The binder covered a largely helical surface on an HPt domain-containing protein from Legionella. A nonpolar patch of leucine, isoleucine and tyrosine side chains lay beside a serine and a glycine, with charged and polar residues around them.

The target sequence was: MSKLGQVSSKDNIRSSDEAEKKQLGTDLPSSEEELFLLDPYPLLDIDAGLANLGDASILHELLNIMTKQELPTELSEIQAAYTELDWDKIEKLAHKMKSGALYCGTIRLKLACQYLERYRKAGYTKLLNELYFQLIRVANETKQSINNWISTNLESPN

The starting minibinder, 78 residues long, was: MSEARRRDLQRSDRSIVKFIKISKESAAAIDARIAEVKNDDGVSQNDKDDLKDHAAWFKRFVVKLNQNLAEVRAKLAQ

The two are predicted to dock like this:
């Protein structure tokens, strides 16, 4: 009888509409749609990386470490956490990845990490899978962009 | 090992040494800034937390850089 209080579908619909119209929270965009509008942000902003590090040879070394060591390791760790649906660990890994992305000028990756971390930290659940897959896609695209830049800007082998 | 590969390893050695120095200096400068703003209500908690994250990143990265340096030097010794 009181199970007609399962009118939660109505409340859920209203809550969903209100969430779509409200600001999502700290370090998140204004709407859920904007969480996935990352194309305007560069995969690799060399000028930003140079500004952060002050030396082109240091930036080059950082980018080599990122594409050859850090990103592959971080991708493996976050994918392992996802197979266990360990969102606390995914949040911590996304936070760690965000810091490295900041210094090397990989702006799109920084945002993909930030949005997943902050969305989870704010207690949202609806789009966690989508944000995870966005992070994986952007991380792989970022690795490729770094590799292309290194190949173009160093004519030496390996 | 080719001469080209040896030159690349030597360039990497020099870059890693420089990166270690800058990373240690950056961590120390950020630690000083953290101490300076610890009780400054004009600095947001988010900014204070960001400083702590940045210092921690450089400190962890020095460990990684030392490991990479040892690997480069082992290859140069072959």
């Amino acid at each position: 009888m009181s199970k007609l209080g399962q009118v939660s579908s109505k409340d859920n619909i209203r809550s969903s509409d209100e969430a779509e119209k409200k600001q999502l929270g700290t370090d998140l965009p204004s709407s859920e749609e904007e969480l996935f509008l990352l194309d305007p942000y560069p995969l690799l902003d060399i000028d930003a990386g140079l500004a952060n590090l002050g030396d082109a040879s240091i930036l080059h070394e950082l980018l080599n470490i990122m594409t050859k060591q850090e990103l592959p390791t971080e991708l493996s760790e976050i994918q392992a956490a996802y197979t266990e649906l360990d969102w606390d660990k995914i949040e911590k890994l996304a936070h760690k990845m965000k810091s490295g992305a900041l210094y090397c000028g990989t702006i799109r990756l920084k945002l993909a990490c930030q949005y997943l971390e902050r969305y989870r930290k704010a207690g949202y659940t609806k789009l966690l899978n989508e944000l995870y897959f966005q992070l994986i896609r952007v991380a792989n695209e970022t690795k490729q962009s770094i590799n292309n830049w290194i190949s173009t800007n160093l004519e030496s082998p390996n | 090992m080719s001469e080209a590969r040896r030159r690349d390893l030597q360039r990497s050695d020099r870059s890693i040494v420089k990166f270690i120095k800058i990373s240690k200096e950056s961590a120390a400068a950020i630690d000083a800034r953290i101490a300076e703003v610890k009780n400054d209500d004009g600095v947001s908690q988010n900014d204070k937390d960001d400083l702590k994250d940045h210092a921690a990143w450089f400190k962890r990265f020095v460990v990684k850089l030392n490991q990479n340096l040892a690997e480069v030097r082992a290859k140069l010794a072959q």

Every structure and binding outcome described here came from computation rather than experiment. Each variant was built on and compared with the baseline, meaning the best design up to that point.

On a quick pass, I22F seemed to help predicted binding greatly. In the binder's first helix, Ile22 had only grazed target Ile58, whereas Phe22 rested against both Leu53 and Ile58. The larger ring probably covered nonpolar surface that isoleucine could not reach. This variant became the baseline.

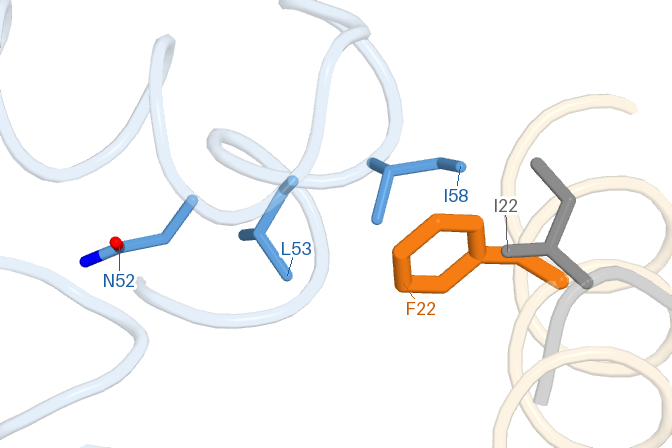
I22F is shown with the old side chain in gray, the new one in orange, and target Asn52, Leu53 and Ile58 in blue. Dashes in these pictures mark polar contacts in a single prediction; some don't hold up in repeat predictions, and the text doesn't count them.

K64Y appeared to impair predicted binding severely. In the binder's second helix, Lys64 had formed a salt bridge with target Glu70 and a hydrogen bond with Gln69. Tyrosine kept that hydrogen bond and lay against target Ile65 and Gln69, but lost contact with Glu70, which may have been costly in these surroundings. The baseline stood.

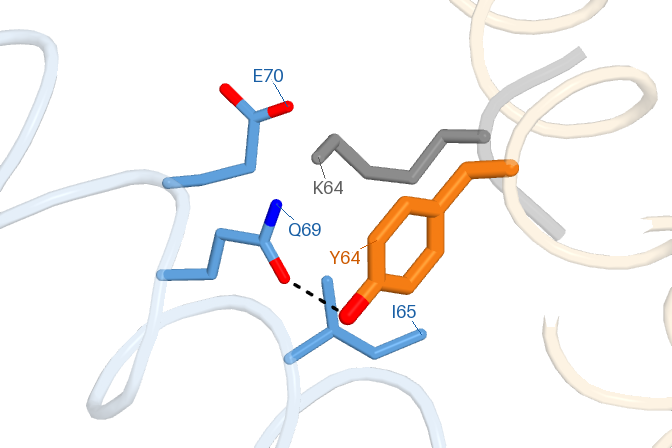
K64Y is shown beside target Ile65, Gln69 and Glu70.

When K18N/D53I/F58Y was introduced, the prediction was much looser binding. Binder Lys18 had paired with target Asp55, binder Asp53 had hydrogen-bonded to target His95, and binder Phe58 had leaned on target Tyr103. The variant could not be placed reliably on the target, so its contacts offered no explanation, and it was dropped.

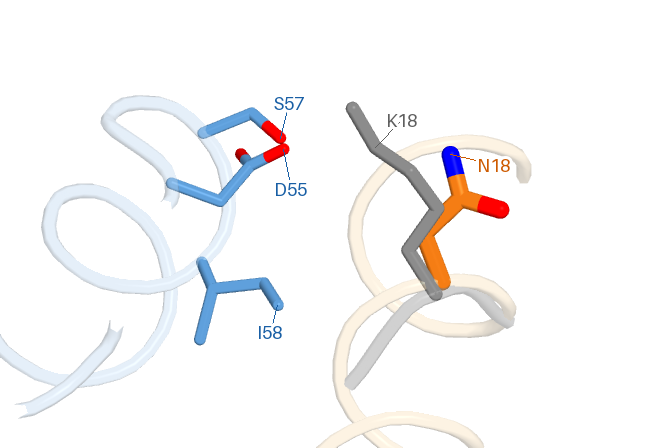
K18N is shown near target Asp55, Ser57 and Ile58, with the variant laid onto the earlier design's pose.

With D53G in place, modelled binding was stronger than for the baseline. This second-helix position gave up its contact with target His95 and made a backbone hydrogen bond to Ser99, while the backbone of binder Asp49 bonded to target His95. Removing the side chain plausibly let the helix settle closer. The mutation joined I22F in the baseline.

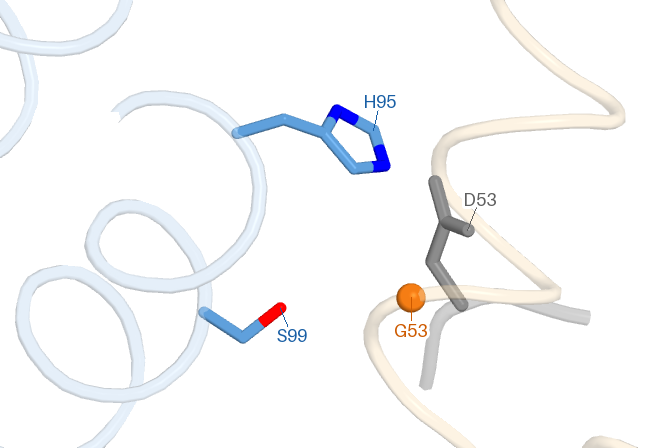
D53G is shown with target His95 and Ser99.

As for K64Y on this new baseline, the binder was predicted to bind worse. Tyr64 lay against target Ile65, Gln69 and Glu70, but lacked lysine's salt bridge to Glu70 and hydrogen bond to Gln69. Here the ring's packing apparently did not repay those losses, and lysine stayed.

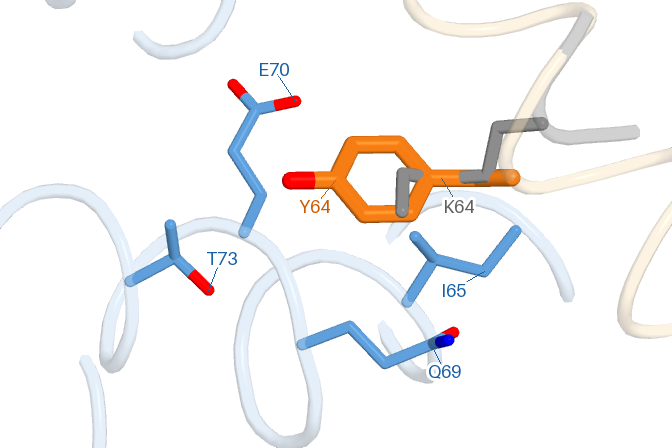
K64Y is shown among target Ile65, Gln69, Glu70 and Thr73.

Incorporating F22N/N46Q/F58W sharply reduced predicted affinity. Binder Asn22 no longer reached target Leu53, although binder Trp58 now touched it as well as Tyr103. Binder Gln46 kept asparagine's contact with target Arg118 and added Thr26. Losing the ring at position 22 was a plausible cost, but the mutations' effects could not be separated. None was kept.

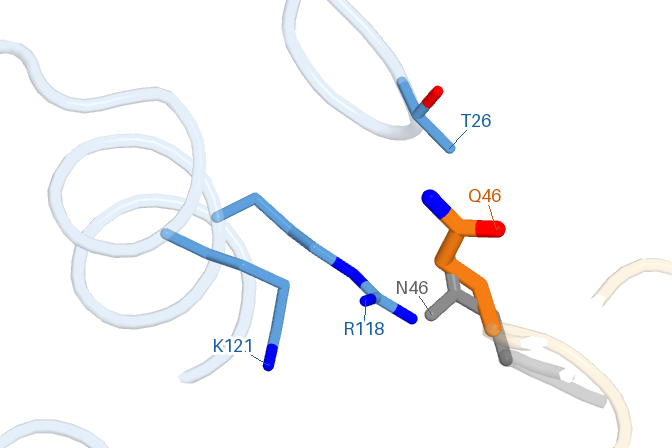
N46Q is shown near target Thr26, Arg118 and Lys121.

At a glance, S15K/F22K/H54N seemed to hurt predicted binding. Binder position 15 exchanged its contact with target Ser57 for salt bridges to Glu61 and Glu155. Binder Lys22 still met target Leu53 and Ile58, and binder Asn54 still engaged target Ser99 and Tyr103. Placing a charge by the nonpolar patch may have outweighed the new bridges, though no variant isolated this. The baseline was unchanged.

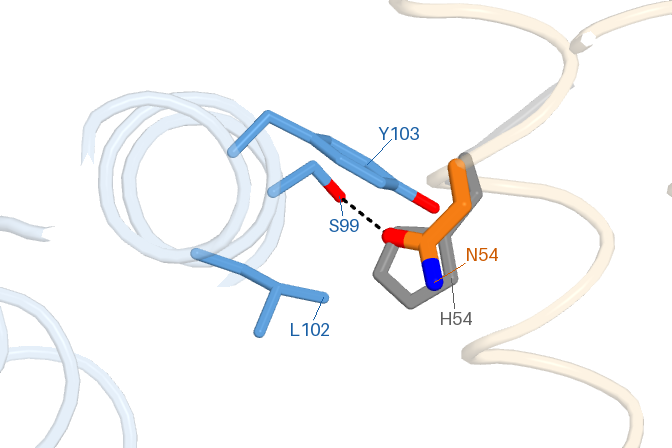
H54N is shown with target Ser99, Leu102 and Tyr103.

F61Q appeared to have essentially no effect on computed binding. Phe61, in the binder's second helix, had nestled against target Leu62, Ile65 and Glu70. Glutamine instead hydrogen-bonded to Glu70, as did binder Trp57, so polar contacts may have offset the lost packing. The variant was set aside.

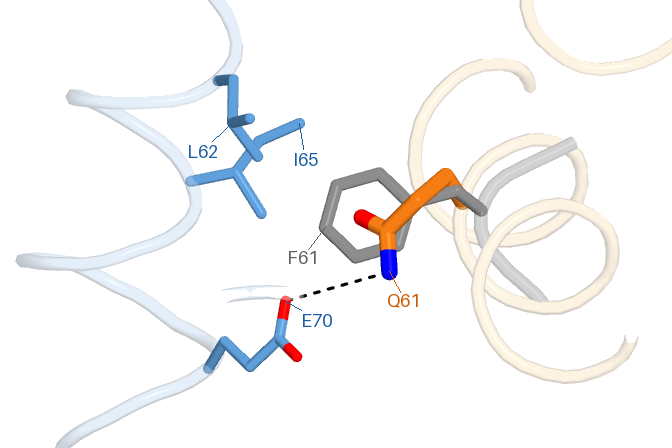
F61Q is shown beside target Leu62, Ile65 and Glu70.

When F19A was introduced, predicted binding held steady. Phe19, in the binder's first helix, had spanned target Ile58, Glu61 and Leu62, while alanine reached only Ile58. New contacts from binder Ser15 to target Glu61 and from binder Trp57 to target Cys104 perhaps compensated. The baseline stayed as it was.

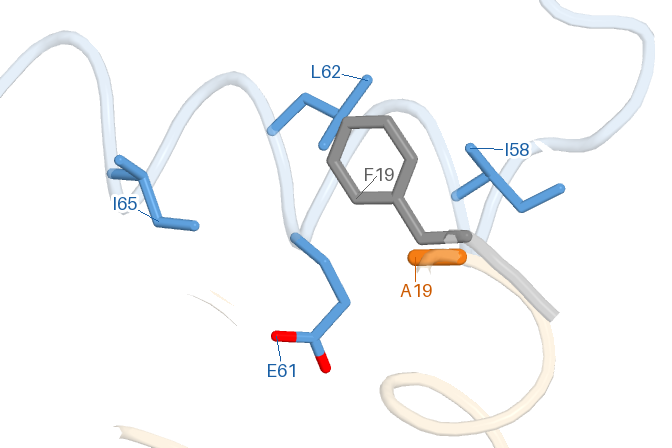
F19A is shown with target Ile58, Glu61, Leu62 and Ile65.

With F19A/F61Q/K64Y in place, predicted binding was stronger than for the baseline. Binder Ala19 touched target Ile58, binder Gln61 met target Leu62 and hydrogen-bonded to Glu70, and binder Tyr64 lay across target Ile65, Gln69 and Glu70. Singly, on this same baseline, the first two mutations had been neutral and the third harmful, with very similar contacts. Removing two bulky rings may have helped the interface accommodate tyrosine, but the contacts did not establish this. All three were carried forward.

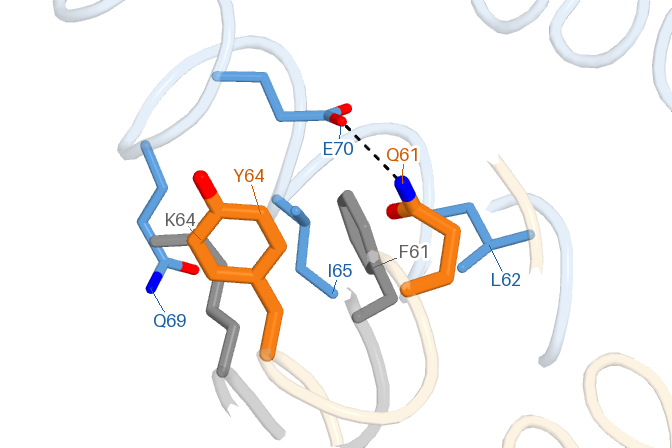
K64Y and F61Q are shown with target Leu62, Ile65, Gln69 and Glu70.

As for S12V, the binder was expected to bind about as well as before. Serine and valine alike only brushed target Glu61 from the binder's first helix, suggesting a peripheral position. Serine was retained.

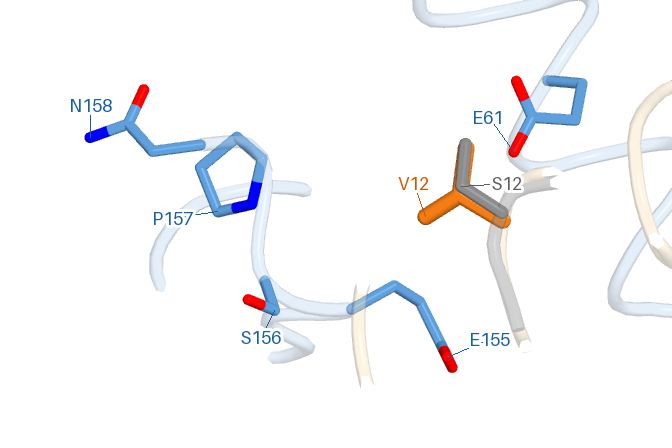
S12V is shown near target Glu61 and the stretch from Glu155 to Asn158.

Incorporating F22H/N46D/H54D left predicted affinity about the same. Binder His22 preserved the packing against target Leu53 and Ile58, and binder Asp54 still engaged target Ser99 and Tyr103. Binder Asp46 added salt bridges to target Arg118 and Lys121. Such pairs often yield little because charged groups must shed water to form them. The variant was not adopted.

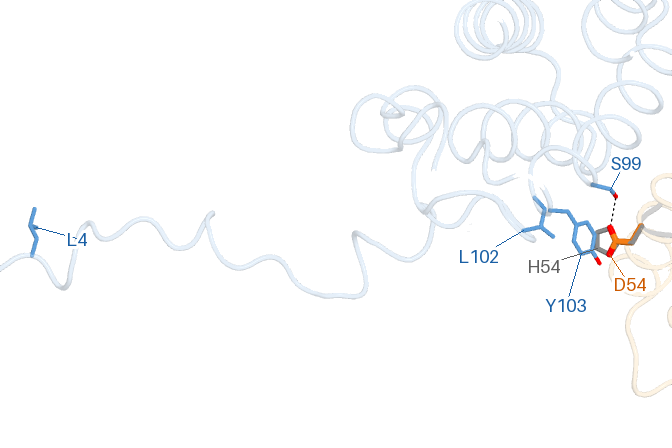
H54D is shown with target Leu4, Ser99, Leu102 and Tyr103.

On a quick look, Q61H seemed to hurt modelled binding. Histidine kept glutamine's contacts with target Leu62 and Glu70 and added Ile65. Elsewhere, however, binder His54 traded hydrogen bonding with target Ser99 for Tyr103, and binder Phe58 lost target Leu53. The ring may have shifted how the second helix sat. Glutamine remained.

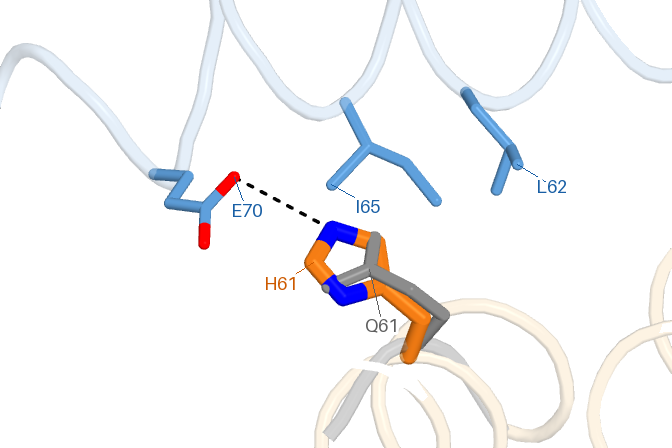
Q61H is shown beside target Leu62, Ile65 and Glu70.

N46S appeared to make no real difference to predicted binding. In the binder's second helix, Asn46 had rested against target Arg118, and serine hydrogen-bonded to it instead. This seemed an even exchange, and the baseline held.

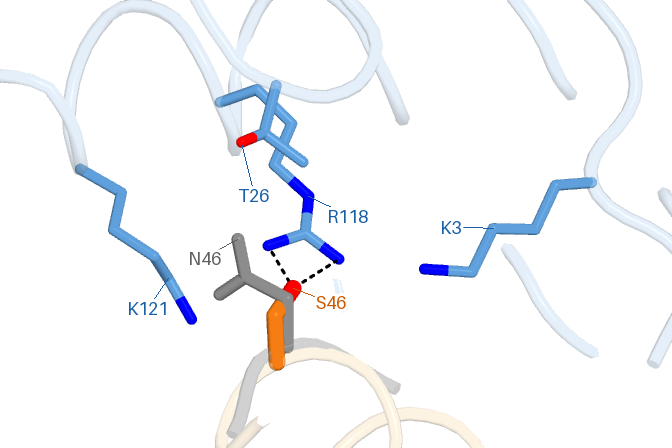
N46S is shown near target Lys3, Thr26, Arg118 and Lys121.

When D50L was introduced, computed binding stayed level. Asp50, in the binder's second helix, had formed salt bridges with target Lys98 and Arg118 but also sat near the acidic Asp27 and Glu117. Leucine merely skimmed target His95, Lys98 and Ser99, so attraction and repulsion were probably removed together. Aspartate stayed.

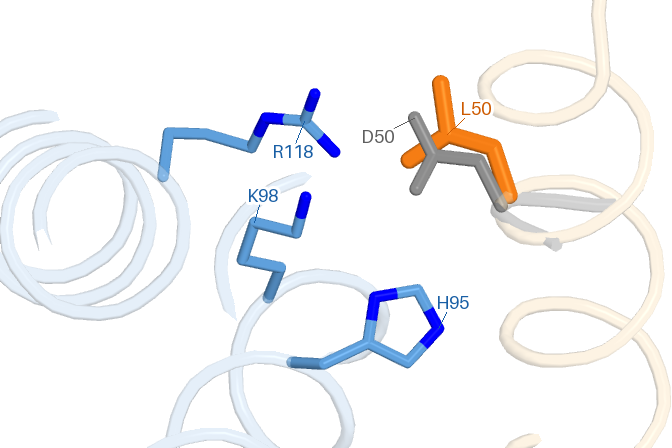
D50L is shown with target His95, Lys98 and Arg118.

With H54D alone in place, predicted binding was about the same as for the baseline. Like histidine, aspartate hydrogen-bonded to target Ser99 through both backbone and side chain and touched Tyr103, so the ring seemed dispensable. The mutation was not kept.

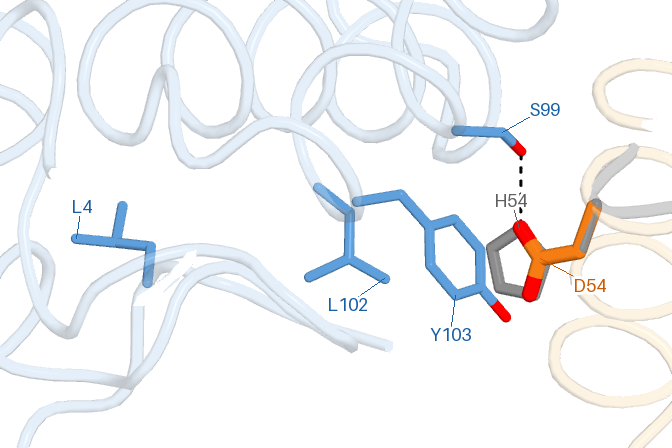
H54D is shown among target Leu4, Ser99, Leu102 and Tyr103.

As for F22H alone, the binder was predicted to bind about as well as before. Histidine covered target Leu53 and Ile58 as phenylalanine had, and added a hydrogen bond to the Leu53 backbone. Either flat ring apparently suited this spot, and phenylalanine stayed.

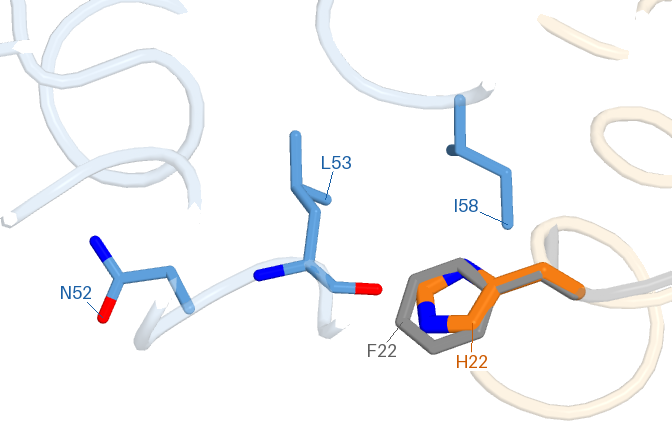
F22H is shown beside target Asn52, Leu53 and Ile58.

The best design overall carried F19A/I22F/D53G/F61Q/K64Y. Its interface was modelled with confidence, and it was predicted to bind far better than the starting design.

Its sequence was: MSEARRRDLQRSDRSIVKAIKFSKESAAAIDARIAEVKNDDGVSQNDKDDLKGHAAWFKRQVVYLNQNLAEVRAKLAQ

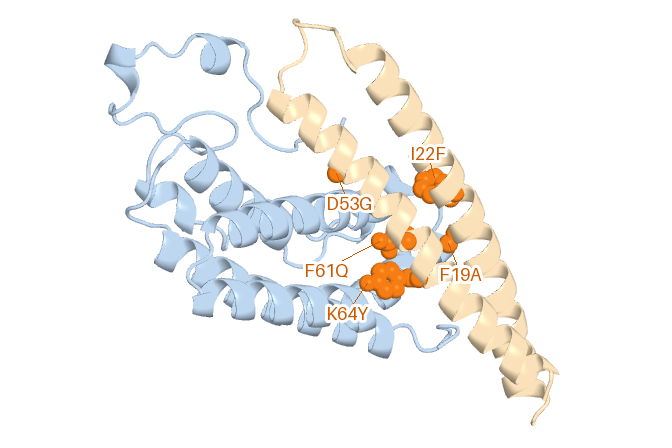
The whole final complex is shown with the target in pale blue, the binder in pale orange, and the side chains that differ from the start as orange spheres.

Against this target, the predictions favored a ring, phenylalanine or histidine, at binder position 22 to cover target Leu53 and Ile58, and glycine at binder position 53, where the backbone met target Ser99. They also favored a small Ala19, a polar Gln61 and an aromatic Tyr64 in the binder as a set, with the glutamine bonding to target Glu70. Binder Trp57 and Phe58 lay against target Tyr103, and binder Lys18 paired with target Asp55, though none of these positions was tested alone. Binder positions 12, 46, 50 and 54 tolerated the single mutations tried, with position 54 keeping its hydrogen bonding to target Ser99.

The predictions disfavored histidine at binder position 61 and tyrosine at 64 without its companion mutations. Asparagine or lysine at 22 also warranted caution, as did K18N/D53I/F58Y, although that evidence came only from combined mutations. Extra salt bridges brought no predicted gain in the variants that had them.